# Designing a nanobody against FliE

The target is the bacterial flagellar hook-basal body complex protein FliE.

Target sequence: MEKPAVGNKVSEGMPKSFSAFLQDALNHVNDLHKQADAAAAELAAGKAIDLHQVVIASEKAGIATQLTLQVRNKVMEAYQEIMRMQV

Starting nanobody, numbered sequentially along the chain: DVQLQESGGGSVQAGGSLTLSCTASGLFVGLLIIGWYRQAPGKERELIATIAGRSLTKYKDSVQGRFIITRDNTGDNTKSTVTLQMNRLKPEDTAVYYCNTRNLLTDERTWGQGTRVTVSS

Modelled complex:
């Protein structure tokens, strides 16, 4: 089973507007993972914790996981819909 | 959940310009595809401009070249402000303009309350 390398050849043979949209989405995935890691580090360090911060960190981690699994497909679907729209 | 706040609008003479603003607030607004719709009296609501990410834009032919949609994200992607710059306005542009968001992951949509734009001859 071949696994595509995320971010490696995302722009080859594709329009620049698609590649930019995909790169923005990948950057958001990376940012969400960084935020989740930072929140986990704060909890592990025993810092004073607002319950709302814990809930927000958990939600960010969940969304980051979902996007990591689906980001290319969701970007492709949205791109095709936007380009097919009779705007 | 996503909260929307629209601003701008008003009355202008033909040939003039207006700027509409839509600020989306939420947990992950960077994943939102944001668009502007308009509805003239007695007509169906129509999509006129959309932006995905920072720079993927598409315009309805009737506004292409006159309207410019742009986007600025702040607050670690907790706020996204989309601006519709409307130039060389025509009486046919008279409508209520709505901001709409679509979540890239879930396809959930959120609508603004609408902003009236009137263009007089």
């Amino acid at each position: 089973m071949e696994k595509p390398a995320v971010g490696n050849k995302v722009s080859e043979g594709m329009p620049k507007s698609f590649s930019a949209f995909l790169q923005d989405a990948l950057n958001h995935v990376n940012d969400l993972h960084k935020q989740a890691d930072a929140a986990a580090a704060e909890l592990a360090a025993g810092k004073a914790i607002d319950l709302h911060q814990v809930v927000i960190a958990s939600e960010k981690a969940g969304i980051a996981t979902q996007l990591t699994l689906q980001v290319r497909n969701k970007v492709m679907e949205a791109y095709q819909e936007i380009m097919r729209m009779q705007v | 959940d996503v909260q929307l706040q629209e601003s701008g609008g008003g009355s202008v003479q033909a040939g003039g310009s207006l700027t509409l603003s839509c600020t989306a607030s939420g947990l992950f607004v960077g994943l939102l595809i944001i668009g502007w719709y308009r509805q003239a009296p007695g007509k169906e609501r129509e999509l006129i401009a959309t932006i995905a990410g920072r720079s993927l834009t598409k315009y309805k032919d009737s506004v292409q070249g006159r309207f410019i949609i742009t986007r600025d994200n702040t607050g670690d992607n907790t706020k996204s402000t989309v601006t519709l710059q409307m130039n060389r306005l025509k009486p046919e542009d008279t409508a209520v303009y709505y901001c709409n968001t679509r979540n890239l992951l879930t396809d959930e949509r959120t609508w603004g309350q609408g902003t009236r734009v009137t263009v007089s001859s």

All structures and binding effects described here are computed predictions, not measurements.

## CDR3 and its neighboring loops

What does arginine in place of the nanobody's Leu105, in CDR3, do?

Prediction: affinity is higher, and this candidate becomes the incumbent, the design to beat. Leucine lies against FliE's Gln66 and Leu67, with a backbone hydrogen bond to Lys74. Arginine keeps all this, reaches Ile63 and hydrogen-bonds to Gln66. Its long stem and polar tip seem to suit this partly greasy, partly polar patch.

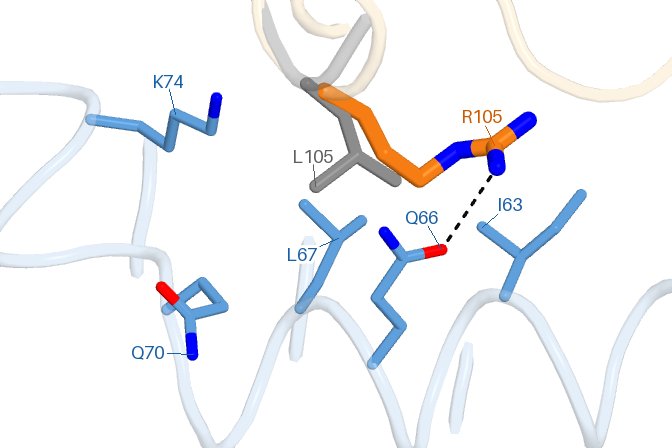
Arginine in place of Leu105 near FliE's Gln66 and Leu67, with the old side chain gray, the new one orange and target residues blue. The close-ups each come from a single predicted structure, whose polar contacts are dashed; the description keeps to bonds found in a majority of the models.

How about leucine in place of Ala52 in CDR2, with tyrosine in place of Leu104 and methionine in place of Arg105?

Prediction: the candidate is far less likely to bind, and the incumbent stays. No reliable complex emerges. Ala52 touches FliE's Phe21 and Leu104 touches Lys74, so larger residues may crowd the interface, while methionine lacks arginine's polar tip.

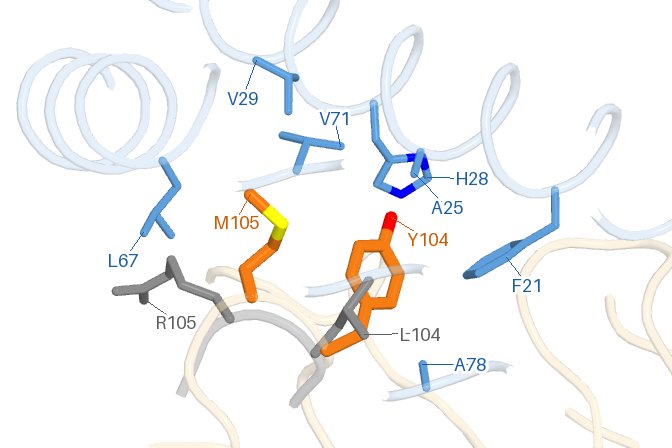
Methionine in place of Arg105 and tyrosine in place of Leu104, with FliE's Phe21, Leu67 and Ala78.

## CDR1 and the surrounding contacts

What follows from tyrosine in place of Gly30 and phenylalanine in place of Leu31 in CDR1, plus asparagine in place of Thr50 in CDR2?

Prediction: the modelled interface improves, and all three changes carry forward. Glycine only grazes FliE's His28, whereas tyrosine covers Phe21, Asp24, Ala25 and His28, hydrogen-bonding to Asp24 and the Ala25 backbone. Phe31 keeps leucine's contacts with the target's Ala25 and Leu67 and trades His28 for Val29, Lys74 and Val75. Asn50 stays on FliE's Ile82 but leaves Met85. The rings plausibly help by covering more helical surface, though no change is tested alone.

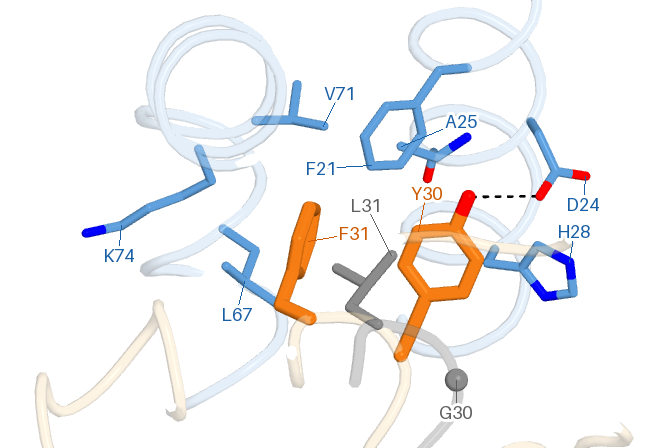
Phenylalanine in place of Leu31 and tyrosine in place of Gly30, with FliE's Phe21, Asp24, His28 and Leu67.

What about aspartate in place of Asn50, on its own?

Prediction: affinity is much lower, with no dependable binding arrangement, so asparagine stays. The two residues are similar in shape, which points to charge. A carboxylate is probably costly to bury against FliE's Ile82, where neutral threonine and asparagine both fit.

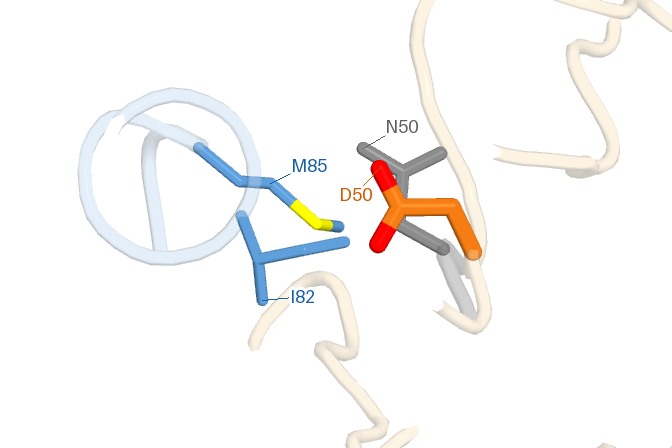
Aspartate in place of Asn50, overlaid on the earlier pose beside FliE's Ile82 and Met85.

How does lysine in place of Arg105 compare?

Prediction: this is a far poorer binder, and it is dropped. Arginine rests on FliE's Ile63, Gln66 and Leu67, but the lysine candidate cannot be placed convincingly. Positive charge is evidently not enough, so arginine's reach and flat tip may be what matter.

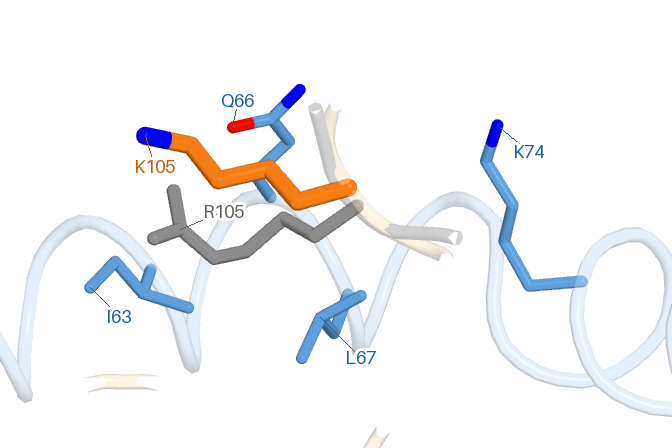
Lysine in place of Arg105, with FliE's Ile63, Gln66, Leu67 and Lys74.

What happens with isoleucine in place of Phe31, valine in place of Ile33 and phenylalanine in place of CDR2's Leu56?

Prediction: the modelled interface deteriorates sharply, and the incumbent holds. Of the target residues under Phe31, isoleucine keeps only Ala25. Val33 stays on FliE's Ala78 but swaps Glu81 for Ile82, and Phe56 leaves Phe21 for Ser17 and Phe18. The nanobody's Tyr30 loses Phe21 too. Thinner CDR1 packing is a plausible cause.

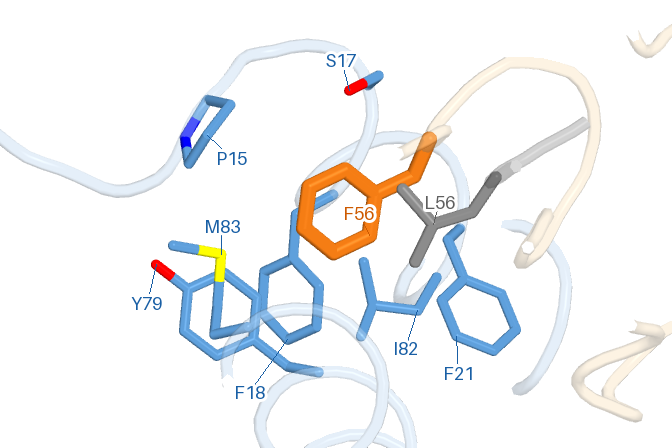
Phenylalanine in place of Leu56, with FliE's Ser17, Phe18, Phe21, Tyr79 and Ile82.

And glycine in place of Tyr30, tyrosine in place of Leu56 and leucine in place of Arg105?

Prediction: these changes greatly reduce affinity and are discarded, as no credible complex forms. Two restore starting residues, giving up Tyr30's ring and arginine's reach. The third puts a bulkier, more polar group where leucine meets FliE's Phe21, Tyr79 and Ile82.

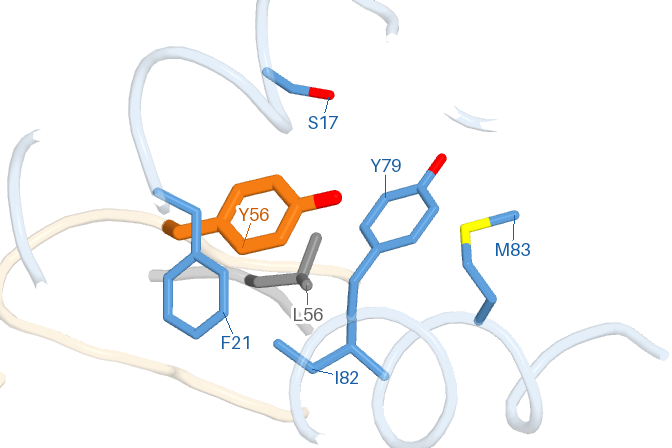
Tyrosine in place of Leu56, with FliE's Phe21, Tyr79 and Ile82.

## The loops along FliE's helices

What comes of proline in place of Gly53 in CDR2, with serine in place of Arg102 and proline in place of Leu104 in CDR3?

Prediction: binding is far less likely, and the incumbent remains. The model finds no trustworthy placement. Serine cannot make Arg102's salt bridges to FliE's Glu77 and Glu81. Prolines could also distort both loops, including the Leu104 backbone that hydrogen-bonds to the target's Lys74.

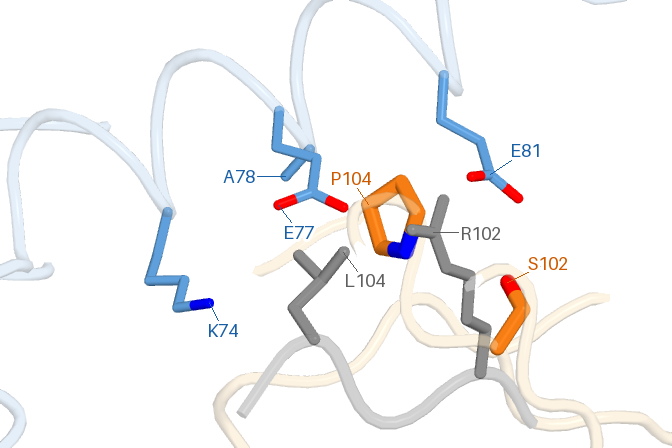
Proline in place of Leu104 and serine in place of Arg102, overlaid on the earlier pose near FliE's Lys74, Glu77 and Glu81.

What is the effect of valine in place of Leu27 in CDR1?

Prediction: affinity falls steeply, without a well-defined complex, so leucine is kept. It lies against FliE's Glu59 and Ile63. Valine is shorter and branches nearer the backbone, so it may fall short of them or alter the loop.

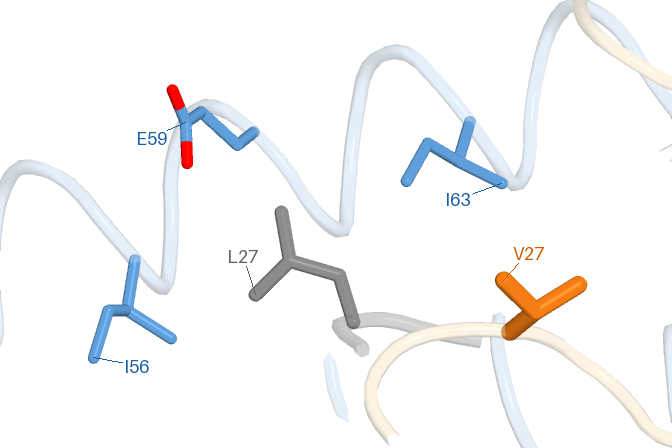
Valine in place of Leu27, overlaid on the earlier pose with FliE's Ile56, Glu59 and Ile63.

How does the nanobody fare with threonine in place of Ile33, arginine in place of Asn50 and phenylalanine in place of Leu56?

Prediction: it is a much poorer binder, with no settled placement, and is set aside. Ile33 touches FliE's Ala78 and Glu81, while Asn50 and Leu56 share Ile82. Added polarity and bulk may spoil this largely nonpolar patch, though the changes cannot be separated.

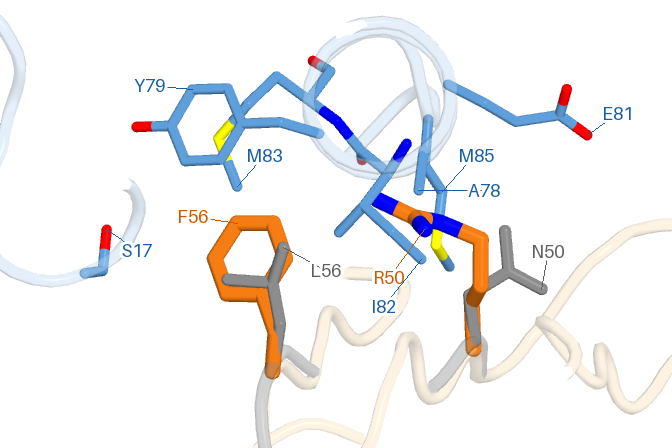
Phenylalanine in place of Leu56 and arginine in place of Asn50, overlaid on the earlier pose around FliE's Tyr79, Ile82 and Met85.

What if tryptophan goes in place of Leu27, Phe28 and CDR2's Tyr59?

Prediction: the candidate is much less likely to bind and is not kept. Phe28 sits among FliE's His28, Leu32, Ile63 and Leu67, while Tyr59 only brushes Met85 and Val87. No reliable complex appears, perhaps because adjacent tryptophans overfill the CDR1 site.

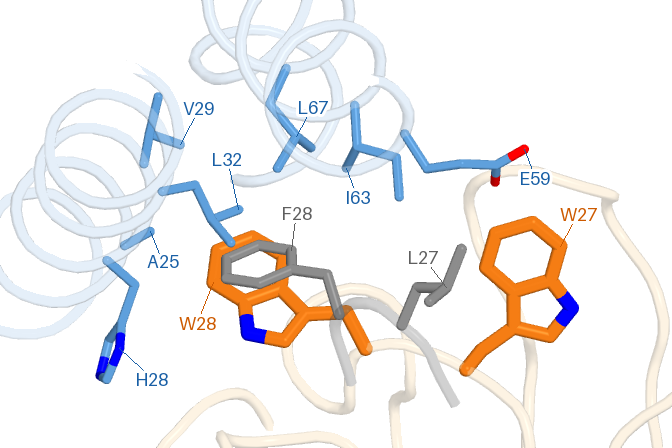
Tryptophan in place of Phe28 and Leu27, with FliE's Leu32, Glu59, Ile63 and Leu67.

What about phenylalanine in place of Leu27, leucine in place of Phe31 and proline in place of Leu56?

Prediction: the modelled interface deteriorates badly, leaving the incumbent unchanged. The nanobody shifts on the target. Phe27 finds no lasting contact, Leu31 only skims the helices, and Pro56 gives up FliE's Phe21, Tyr79 and Ile82. Tyr30 loses its hydrogen bond to the target's Asp24. Earlier designs accommodate Leu31, so it is unlikely to be the whole explanation.

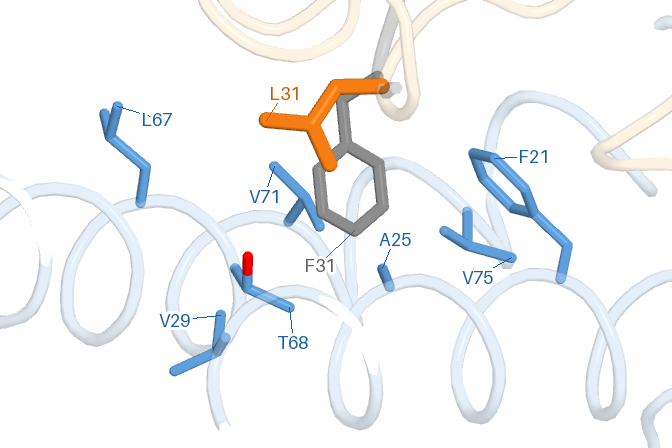
Leucine in place of Phe31, with FliE's Phe21, Ala25, Leu67 and Val71.

## CDR2 and the flanking loops

What do threonine in place of Ile34, serine in place of Gly53 and aspartate in place of Ser55 do together?

Prediction: affinity is higher, and this becomes the incumbent. Ser53 rests on FliE's Phe21, which glycine scarcely reaches. Positions 34 and 55 have no steady target contact before or after. Elsewhere, the nanobody's Lys58 gains hydrogen bonds to the backbone of FliE's Met83 and Met85, while Phe31 loses Val29 and Val75. CDR2 may be seated better, but the contacts do not show which change is responsible.

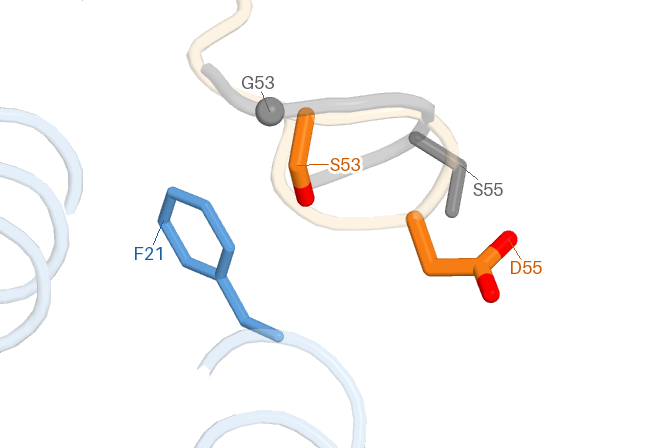
Serine in place of Gly53 and aspartate in place of Ser55, with FliE's Phe21.

What results from phenylalanine in place of Leu27, arginine in place of Ser53 and tyrosine in place of Lys58?

Prediction: affinity is far lower, no convincing complex forms, and the incumbent stands. Tyrosine removes the amine that can bond to the backbone of FliE's C-terminal tail. Arginine may crowd the target's Phe21, and Phe27 may fit poorly by Ile63.

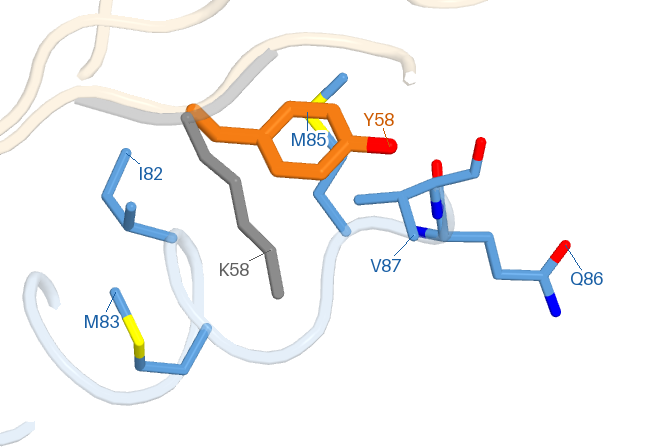
Tyrosine in place of Lys58, overlaid on the earlier pose beside FliE's Met83, Met85 and Val87.

How about histidine in place of Tyr30, phenylalanine in place of Tyr59 and glycine in place of Arg105?

Prediction: this much poorer binder has no reliable placement and is dropped. Histidine may be too short to reproduce tyrosine's bonds to FliE's Asp24 and Ala25, and glycine leaves nothing to lie on Ile63, Gln66 and Leu67. Tyr59 has little contact to lose.

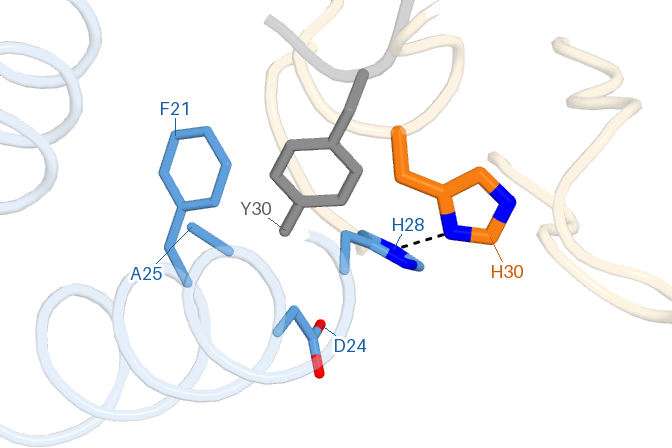
Histidine in place of Tyr30, with FliE's Phe21, Asp24, Ala25 and His28.

What does leucine in place of Phe28 do alone?

Prediction: it strongly reduces affinity, so phenylalanine stays. The ring spans FliE's His28, Val29, Leu32, Ile63 and Leu67, while leucine keeps only Leu32 and Ile63. The nanobody's Arg105 also loses the target's Gln66 and Leu67. The smaller side chain seems to underfill the space between the helices.

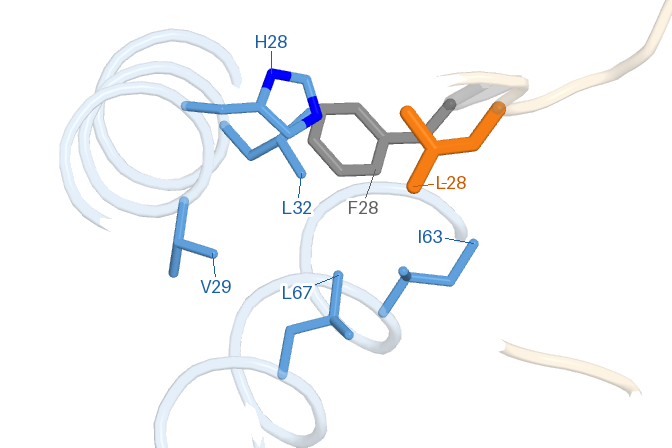
Leucine in place of Phe28, with FliE's His28, Val29, Leu32, Ile63 and Leu67.

## What FliE wants from a binder

The best design carries Tyr30, Phe31, Thr34, Asn50, Ser53, Asp55 and Arg105. It is a far better predicted binder than the start, with a confidently modelled interface.

Its sequence: DVQLQESGGGSVQAGGSLTLSCTASGLFVYFLITGWYRQAPGKERELIANIASRDLTKYKDSVQGRFIITRDNTGDNTKSTVTLQMNRLKPEDTAVYYCNTRNLRTDERTWGQGTRVTVSS

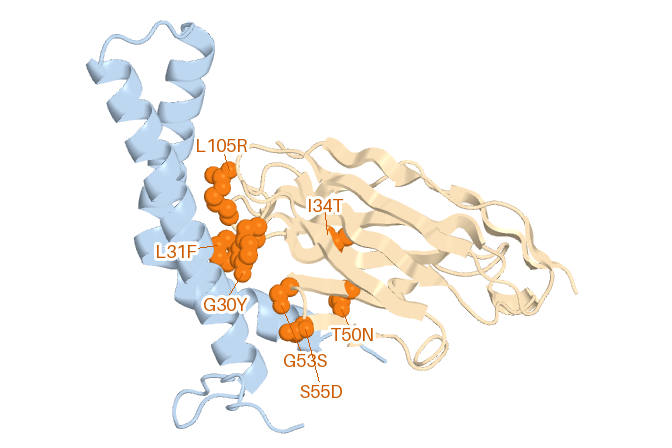
The final complex, with FliE pale blue, the nanobody pale orange and side chains that differ from the start as orange spheres.

The predictions favor a broad, mostly nonpolar CDR1 face. Leu27 and Phe28 share FliE's Ile63, Phe31 covers Ala25 and Leu67, and Tyr30 adds a ring that also hydrogen-bonds to Asp24. In CDR2, they favor small, neutral Asn50 on the target's Ile82, Ser53 and Leu56 on Phe21, and Lys58 bonding to the tail's backbone. In CDR3, they favor Arg102 paired with FliE's Glu77 and Glu81, and Arg105 along Ile63, Gln66 and Leu67.

The clearest things to avoid come from single changes: valine at 27, leucine at 28, aspartate at 50 and lysine at 105. Prolines in the contact loops and larger rings at 27, 28 or 56 also fare poorly in the predictions, but they appear only alongside other changes.